# Fitting a nanobody to a helical face of dTDP-glucose 4,6-dehydratase 2

A surface that mixes hydrophobic and charged side chains poses a chemical problem: a binder must cover the oily groups without burying the charges unpaired. A mostly helical face of bacterial dTDP-glucose 4,6-dehydratase 2 posed this problem for a nanobody. All structures and effects on binding described here were computed, not measured.

Target sequence: MRSYVKTYGLDAVITRCSNNYGPYQFPEKLIPLMIINAWNDRELPVYGDGRNVRDWIYVDDHCRGIVQVAENGRCGEVYNMGGDAEKENIQIVRIILSALDKPESLIRFVTDRPGHDFRYAMDFSKIAGEIGWKPEHEFEEGMEKTIQWYLGNKPWWERILSGTYQQYYERMYGNR

Starting nanobody: EVQLVESGGGLVQAGGSLRLSCVASGIIKRIGMMAWYRQPPGNERDWVATIIGSTIRYADSVKGRFTVSRDNAKNTLYLQMNSLEPEDTATYYCWDILRDIWGQGTLVTVSS

The predicted pose of the binder on its target:
């Protein structure tokens, strides 16, 4: 089950990554959504009991990997990228609430989605072995930068949210 | 062992100043996402301030009087407390948010 990008007359290499986080991530992503909702004293919807495990890759590491694969990857190959940062979703939410000094009572547990993996991690041994790419951000550093960025860039994410967020939120979380 | 050590507490007259230090060691390699809390005698811990990167947030009760800073070369978080009032009497704790590690606390007593 590979994802492909096909183009006529060009060499192509496919990349797949684990969960991205960091600056400029669109507000429907877990980490930005939780930061924004906590900031606004709104409920934080968490699927199931929040113990689903995800691997998190910092956006700068991901972008660097894309460039390295484009320069050094073998045509027609698939390279997986991961952040070596497996965390339960509830751990992420608690870190965000603590960082913003917001109560855990904002958490609203919602029915888990069909097919929602209990544990998801990306094996990046191929890109590490063939290209020498590996994640360079520890999760602490990446989360610090991410939270700081959203706290300091309210105009950016408010502009995106002015109409689109309400439609997206209702589709993804409002029926729970 | 002990990964966060607060110091600098003591007895001070109202209107006075103190500087608290919180030295991190062990698995806490740098001052990243950290907070100061305080626990008045017989009460629960109250939030004082939080530092995340270069962003610092303060509780309303301490804004303008308390200042947080850090020195990553010394792996130390500071709380400068000015214009102290008797209501500032508490044990002050530093907290590493990501690792959920608390220091042992340092007592500040502000006499009238």
């Amino acid at each position: 089950m590979r994802s492909y990008v096909k183009t006529y007359g060009l060499d192509a290499v496919i990349t797949r990554c684990s969960n991205n986080y960091g600056p400029y991530q669109f507000p429907e992503k877990l980490i930005p959504l939780m930061i924004i909702n906590a900031w606004n004293d709104r409920e934080l919807p968490v699927y199931g009991d929040g113990r689903n495990v995800r691997d998190w890759i910092y956006v700068d590491d991901h972008c660097r990997g894309i460039v390295q694969v484009a320069e050094n990857g073998r045509c027609g190959e698939v390279y997986n990228m991961g952040g070596d940062a497996e965390k339960e979703n509830i751990q992420i939410v608690r870190i965000i609430l603590s960082a913003l000094d917001k109560p855990e009572s904002l958490i609203r547990f919602v029915t888990d989605r069909p097919g929602h993996d209990f544990r998801y991690a990306m094996d990046f041994s191929k890109i590490a072995g063939e290209i020498g790419w590996k994640p360079e951000h520890e999760f602490e550093e990446g989360m610090e930068k991410t939270i700081q960025w959203y706290l300091g860039n309210k105009p950016w994410w408010e502009r995106i949210l002015s109409g689109t967020y309400q439609q997206y939120y209702e589709r993804m979380y409002g029926n729970r | 062992e002990v990964q966060l050590v607060e110091s600098g507490g003591g007895l001070v007259q109202a209107g006075g100043s103190l500087r608290l230090s919180c030295v991190a060691s062990g698995i806490i390699k740098r001052i990243g996402m950290m907070a100061w809390y305080r626990q008045p005698p017989g009460n629960e811990r109250d939030w004082v301030a939080t530092i995340i990167g270069s962003t610092i947030r303060y509780a309303d009760s301490v804004k303008g009087r308390f200042t947080v800073s850090r020195d990553n070369a010394k792996n130390t978080l500071y709380l400068q407390m000015n214009s102290l009032e008797p209501e500032d009497t508490a044990t002050y704790y530093c907290w590493d948010i990501l690792r959920d590690i608390w220091g042992q606390g340092t007592l500040v007593t502000v006499s009238s």

Residues are numbered sequentially along each chain, without an antibody numbering scheme. Each candidate was made from, and compared with, the best design so far, called the reference.

## The loops along the target helices

The first candidate carried G32S, at a CDR1 glycine that grazed target E140 and E144. The mutation amounted to a downgrade in predicted binding. The candidate could not be placed reliably on the target, and glycine's faint contacts did not explain why.

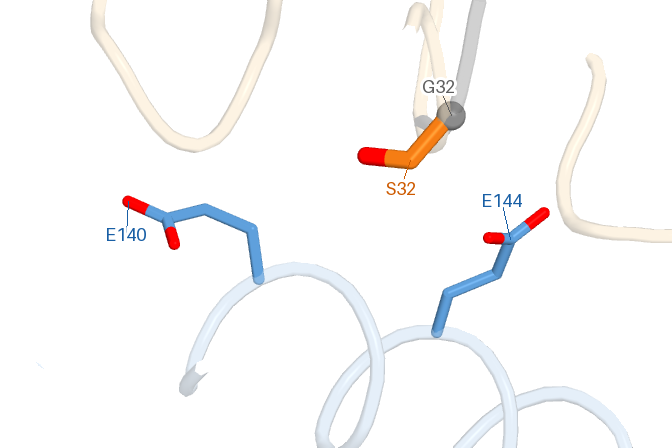
G32S is shown with the old residue in gray, the new side chain in orange, and target E140 and E144 in blue. Each close-up shows one of several predicted models, with close polar atoms joined by dashes; some don't hold up in repeat predictions, and the text doesn't count them.

A change was made in CDR3: I97K, where isoleucine rested against target S98. The predicted outcome for binding was a decline. No dependable pose emerged, perhaps because a flexible, charged lysine was a poor substitute for compact nonpolar packing.

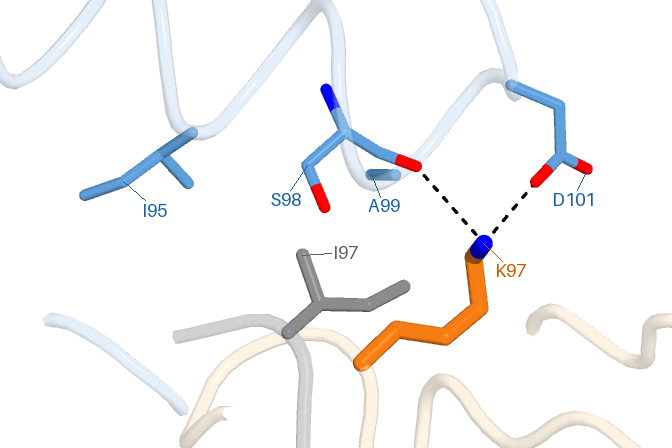
I97K is shown beside target I95, S98, A99 and D101.

In CDR2, T55I replaced a threonine that brushed target Q148. It seemed to leave predicted affinity about where it was, so the reference stood. Isoleucine packed against target Q148 and L151, but binder R57 lost its hydrogen bond to the backbone of target A99, possibly cancelling the gain.

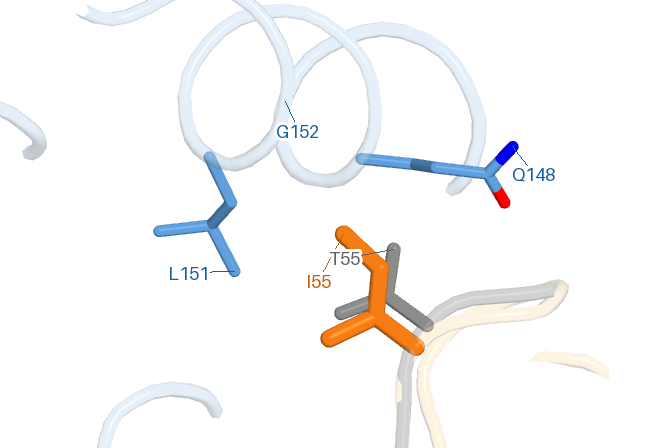
T55I is shown with target Q148, L151 and G152.

## Around the hydrophobic patch

The next candidate combined T50S, R57K and L98I. Binder T50 had grazed target A99, R57 had hydrogen-bonded to the target backbone at A99 and L100, and binder L98 had covered target I95, F139 and E140. The set was a large downgrade in predicted binding and gave no reliable pose. Although conservative, these mutations may have removed arginine's hydrogen-bond geometry or leucine's fit; their effects could not be separated.

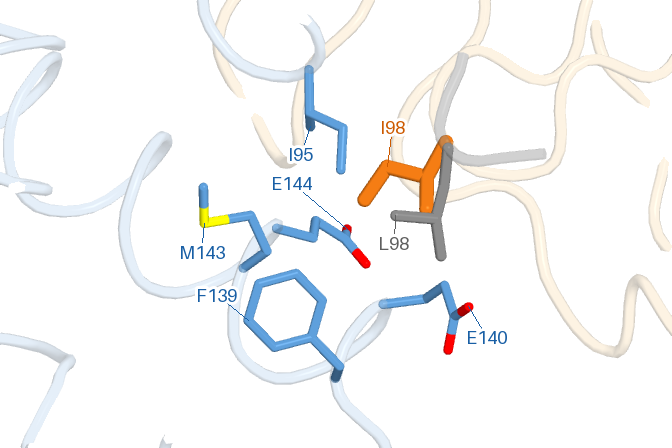
L98I is shown among target I95, F139, E140, M143 and E144.

A change was made in CDR1: M33N, at a methionine lying against target M143 and E144. The computed outcome for binding was a steep decline. The complex could not be modelled with confidence, and the shorter, polar asparagine probably failed to replace methionine's hydrophobic contact.

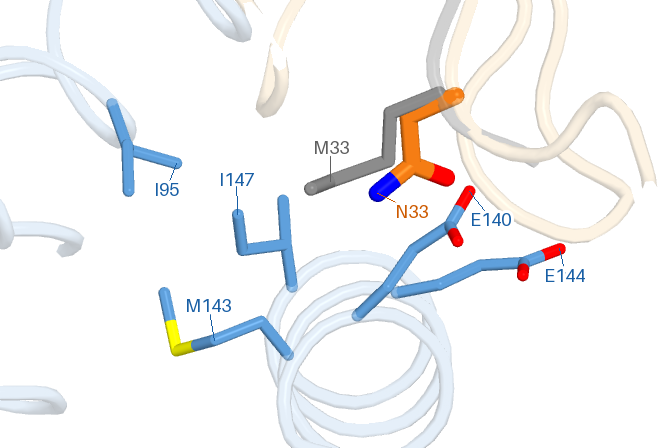
M33N is laid onto the reference pose, near target I95, M143, E144 and I147.

M33D, I52Y and R99P came together. They altered that same methionine, an isoleucine packed against target A99, E144, I147 and Q148, and an arginine paired with target E140. Predicted affinity appeared far lower, with no credible pose. An acid near target E144, an oversized ring and a proline in place of a salt bridge were all plausible causes.

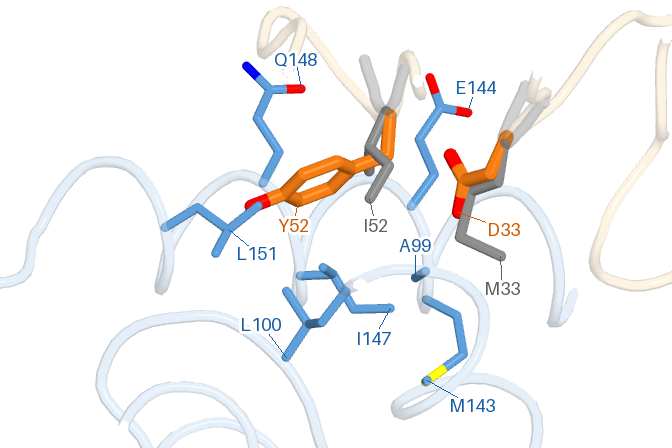
I52Y and M33D are overlaid on the reference pose, with target A99, M143, E144, I147 and Q148.

## The CDR2 tip and the CDR3 flank

S54D replaced a serine that hydrogen-bonded to target Q148. It counted as an upgrade to predicted binding, and this candidate became the reference. Aspartate made only glancing contact with Q148, so the contacts left the gain unexplained.

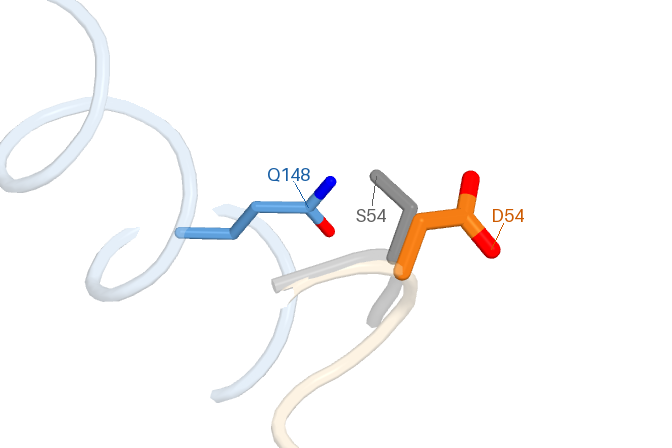
S54D is shown next to target Q148.

The binder next received G32Y, D54Q and W95Y. Its G32 and D54 had lightly touched target E144 and Q148, respectively, while W95 leaned on target S98. The predicted outcome was a sharp decline in binding, without a trustworthy pose. Losing tryptophan's broad ring or the newly acquired aspartate may have mattered, but no mutation could be singled out.

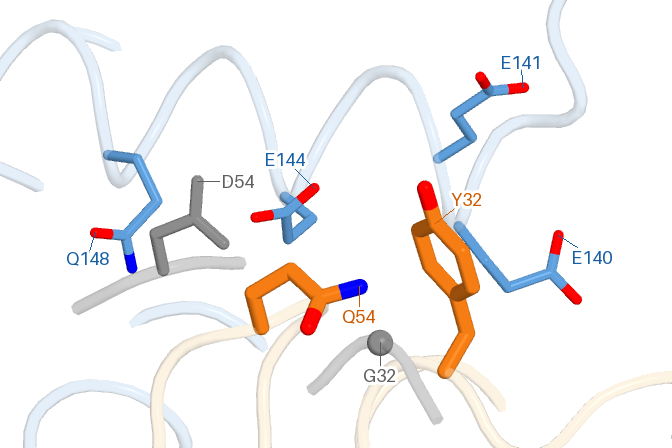
G32Y and D54Q are shown with target E140, E141, E144 and Q148.

Another candidate carried G53S, R99K and D100F. In the reference, the backbone of binder G53 hydrogen-bonded to target E144, binder R99 only skimmed target E140, and binder D100 had no steady partner. The combination seemed to leave predicted affinity far higher, and all three mutations were carried forward.

The serine hydrogen-bonded to target E144 and Q148, the lysine formed a salt bridge with target E140, and the phenylalanine packed against target R94 and I95. Binder W95 also exchanged its packing against target S98 for a hydrogen bond. Better polar pairing and added nonpolar coverage were the likely reasons, although the credit belonged to the set.

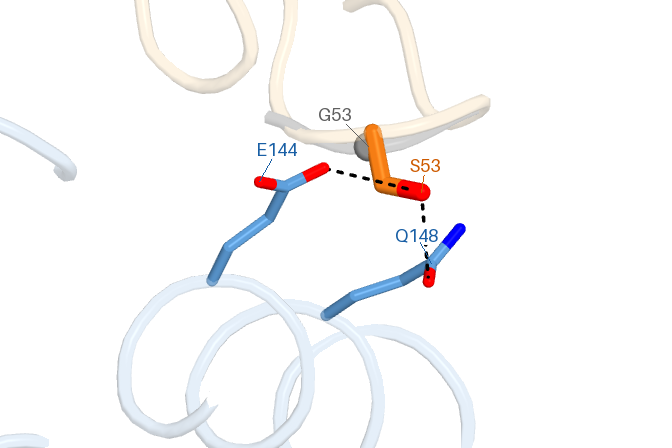
G53S is shown with target E144 and Q148.

## The edges of the site

T50K replaced the CDR2 threonine that just reached target A99. It proved a large downgrade in predicted binding. Lysine formed a salt bridge with target D101 and a hydrogen bond to the backbone of target S98, while binder Y37, in the framework, lost its hydrogen bond to D101. The new bonds may not have repaid that loss and the cost of stripping water from lysine.

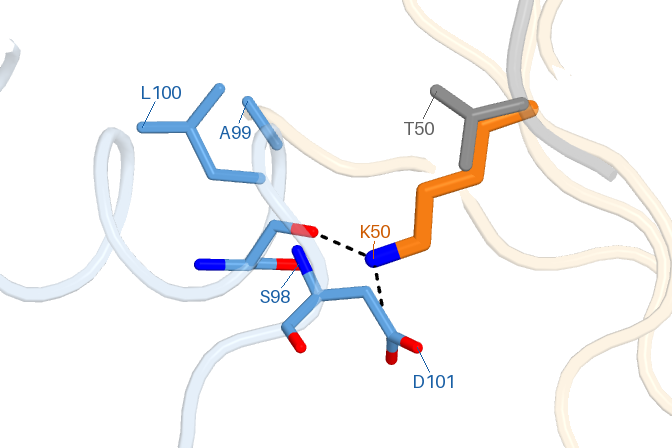
T50K is shown beside target S98, A99, L100 and D101.

Two changes were then made: T55I and L98Y. The threonine by now hydrogen-bonded to target Q148, and the leucine lay against target I95 and E140. The predicted outcome for binding was an improvement, and both mutations entered the reference.

Isoleucine covered target Q148 and L151, while tyrosine kept leucine's partners and added target F139. Binder M33 shifted from target I147 to M143, and binder R30 gained packing against target E140, although binder D96 came close to that like-charged residue. Because T55I alone had been neutral, broader packing by tyrosine was a tempting explanation, but that earlier comparison had used a different reference.

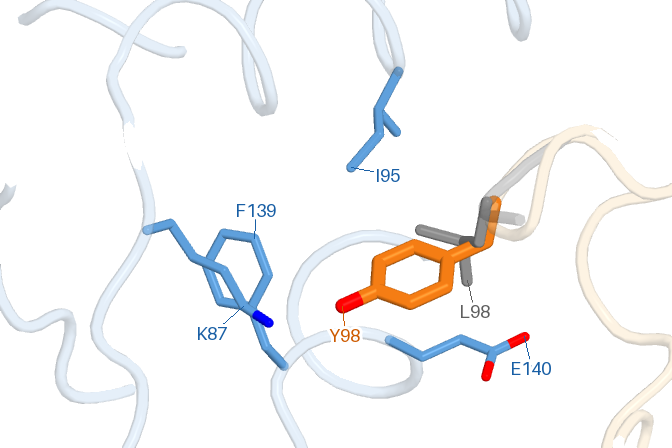
L98Y is shown among target K87, I95, F139 and E140.

F100L removed a ring that spanned target R94, I95 and S98. It appeared to leave predicted affinity roughly unchanged and was not kept. Leucine retained only R94, and binder K99 lost its salt bridge to target E140. A new hydrogen bond from binder D54 to target Q148 may have compensated.

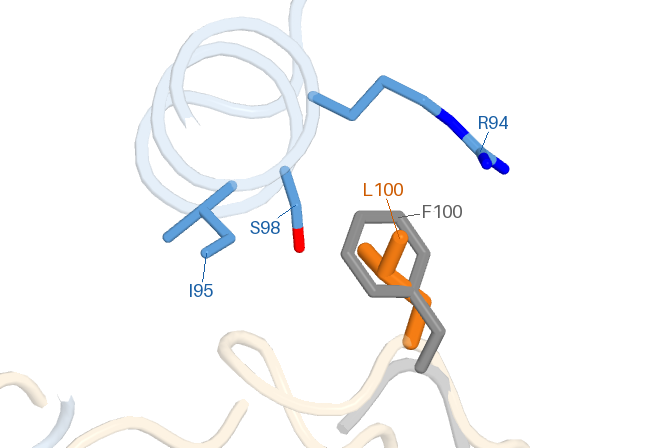
F100L is shown with target R94, I95 and S98.

## The glutamate cluster and its neighbors

G32F placed a ring where glycine had scarcely met target E144. It was essentially neutral for predicted binding, and the reference stayed. Phenylalanine packed against target E140, E141 and E144, but binder R30 lost its contacts with those residues, including its salt bridge. One set of interactions had apparently been traded for another.

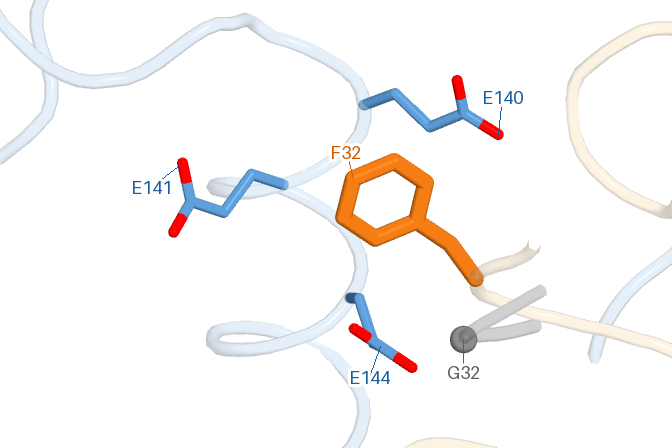
G32F is shown beside target E140, E141 and E144.

A pair of changes was made in CDR2: I52R and S53A. The isoleucine had sat against target A99, I147 and Q148, and the serine had hydrogen-bonded to target E144. The computed outcome was a severe decline in binding, with no convincing pose. Putting a charge into largely nonpolar surroundings, deleting a bonding hydroxyl, or both could have been responsible.

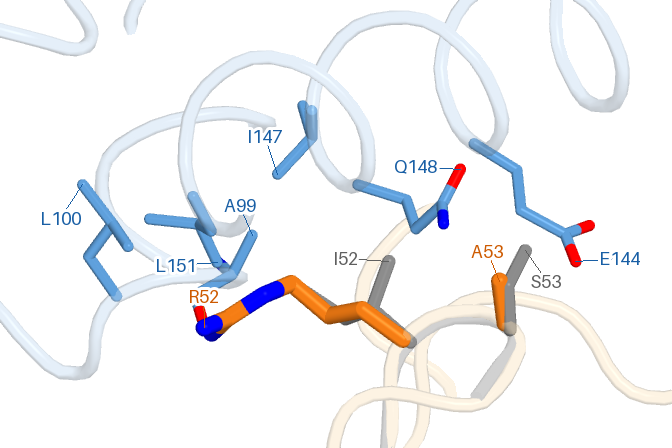
I52R and S53A are laid onto the reference pose, near target A99, E144, I147 and Q148.

G32R and F100L altered the glycine beside target E144 and the ring over target R94, I95 and S98. Predicted affinity seemed to remain about where it was, and neither was retained. The new arginine took over binder R30's contacts with the target glutamates, including the salt bridge to E144, while leucine again touched only R94. The extra charge probably replaced an interaction instead of adding one.

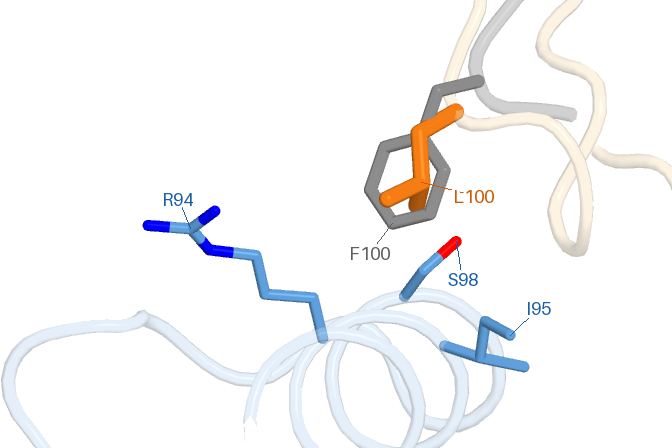
F100L is shown in this candidate alongside target R94, I95 and S98.

R30F, R57L and Y98L were introduced together. Binder R30 had engaged the glutamates, R57 had met target W39 and the backbone of target A99, and binder Y98 had covered target I95, F139 and E140. The set represented a downgrade in predicted binding. Phenylalanine only grazed target E140, binder L57 kept W39 but lacked the hydrogen bond, and binder L98 missed F139. Any of these losses may have contributed.

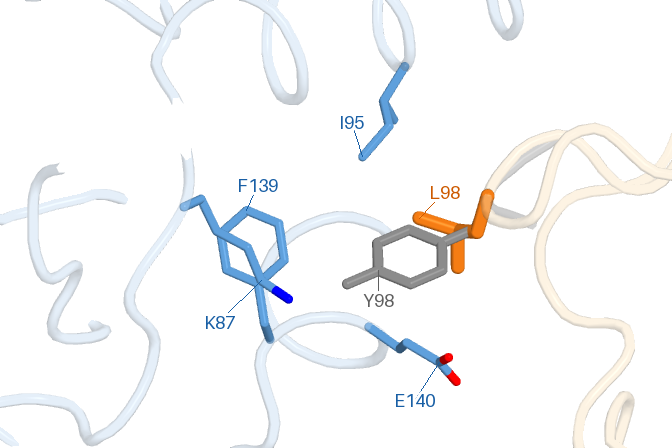
Y98L is shown with target K87, I95, F139 and E140.

The binder then received R30H and I55Y, at the arginine paired with target E144 and the isoleucine against target Q148 and L151. The predicted outcome was no real change in binding, so the reference held. Histidine hydrogen-bonded to E144 and tyrosine packed against L151, while binder I52 traded target I147 for E144. The substitutes apparently preserved enough of each role.

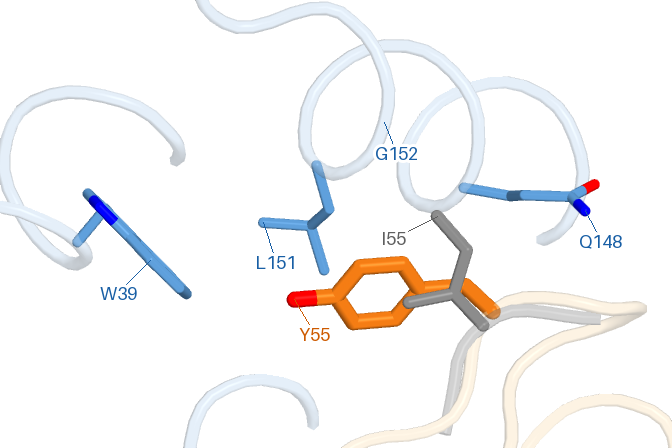
I55Y is shown near target W39, Q148, L151 and G152.

## The whole interface

The best design carried G53S, S54D, T55I, L98Y, R99K and D100F. Its predicted binding was far better than that of the starting nanobody, and its interface was modelled with confidence.

Final nanobody: EVQLVESGGGLVQAGGSLRLSCVASGIIKRIGMMAWYRQPPGNERDWVATIISDIIRYADSVKGRFTVSRDNAKNTLYLQMNSLEPEDTATYYCWDIYKFIWGQGTLVTVSS

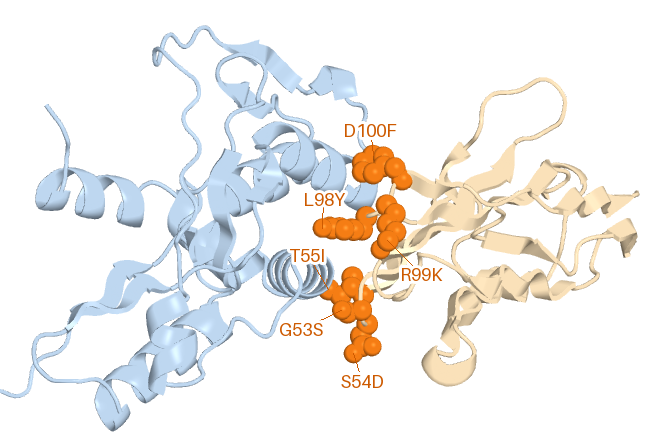
The final complex is shown with the target in pale blue, the binder in pale orange, and side chains that differ from the start as orange spheres.

The predictions favored nonpolar side chains at binder positions 33, 52 and 97, facing target M143, I147 and the S98–A99 stretch, together with an aromatic residue at binder 98 over target I95 and F139. Binder position 100 accepted phenylalanine or leucine, and position 55 tolerated several shapes.

Around this packing, the favored design supplied polar partners: binder R30 and S53 for target E144, binder K99 for target E140, binder W95 for target S98, binder Y37 for target D101, and binder R57 for the backbone of target A99. Aspartate was preferred to serine at binder 54, for no evident structural reason.

The predictions argued against serine at binder 32, a short polar residue at 33 and lysine at 50 or 97. Replacing binder I52 or R57 also fared poorly, though these were tried only in combinations. Added contacts brought no predicted benefit when they merely displaced existing ones.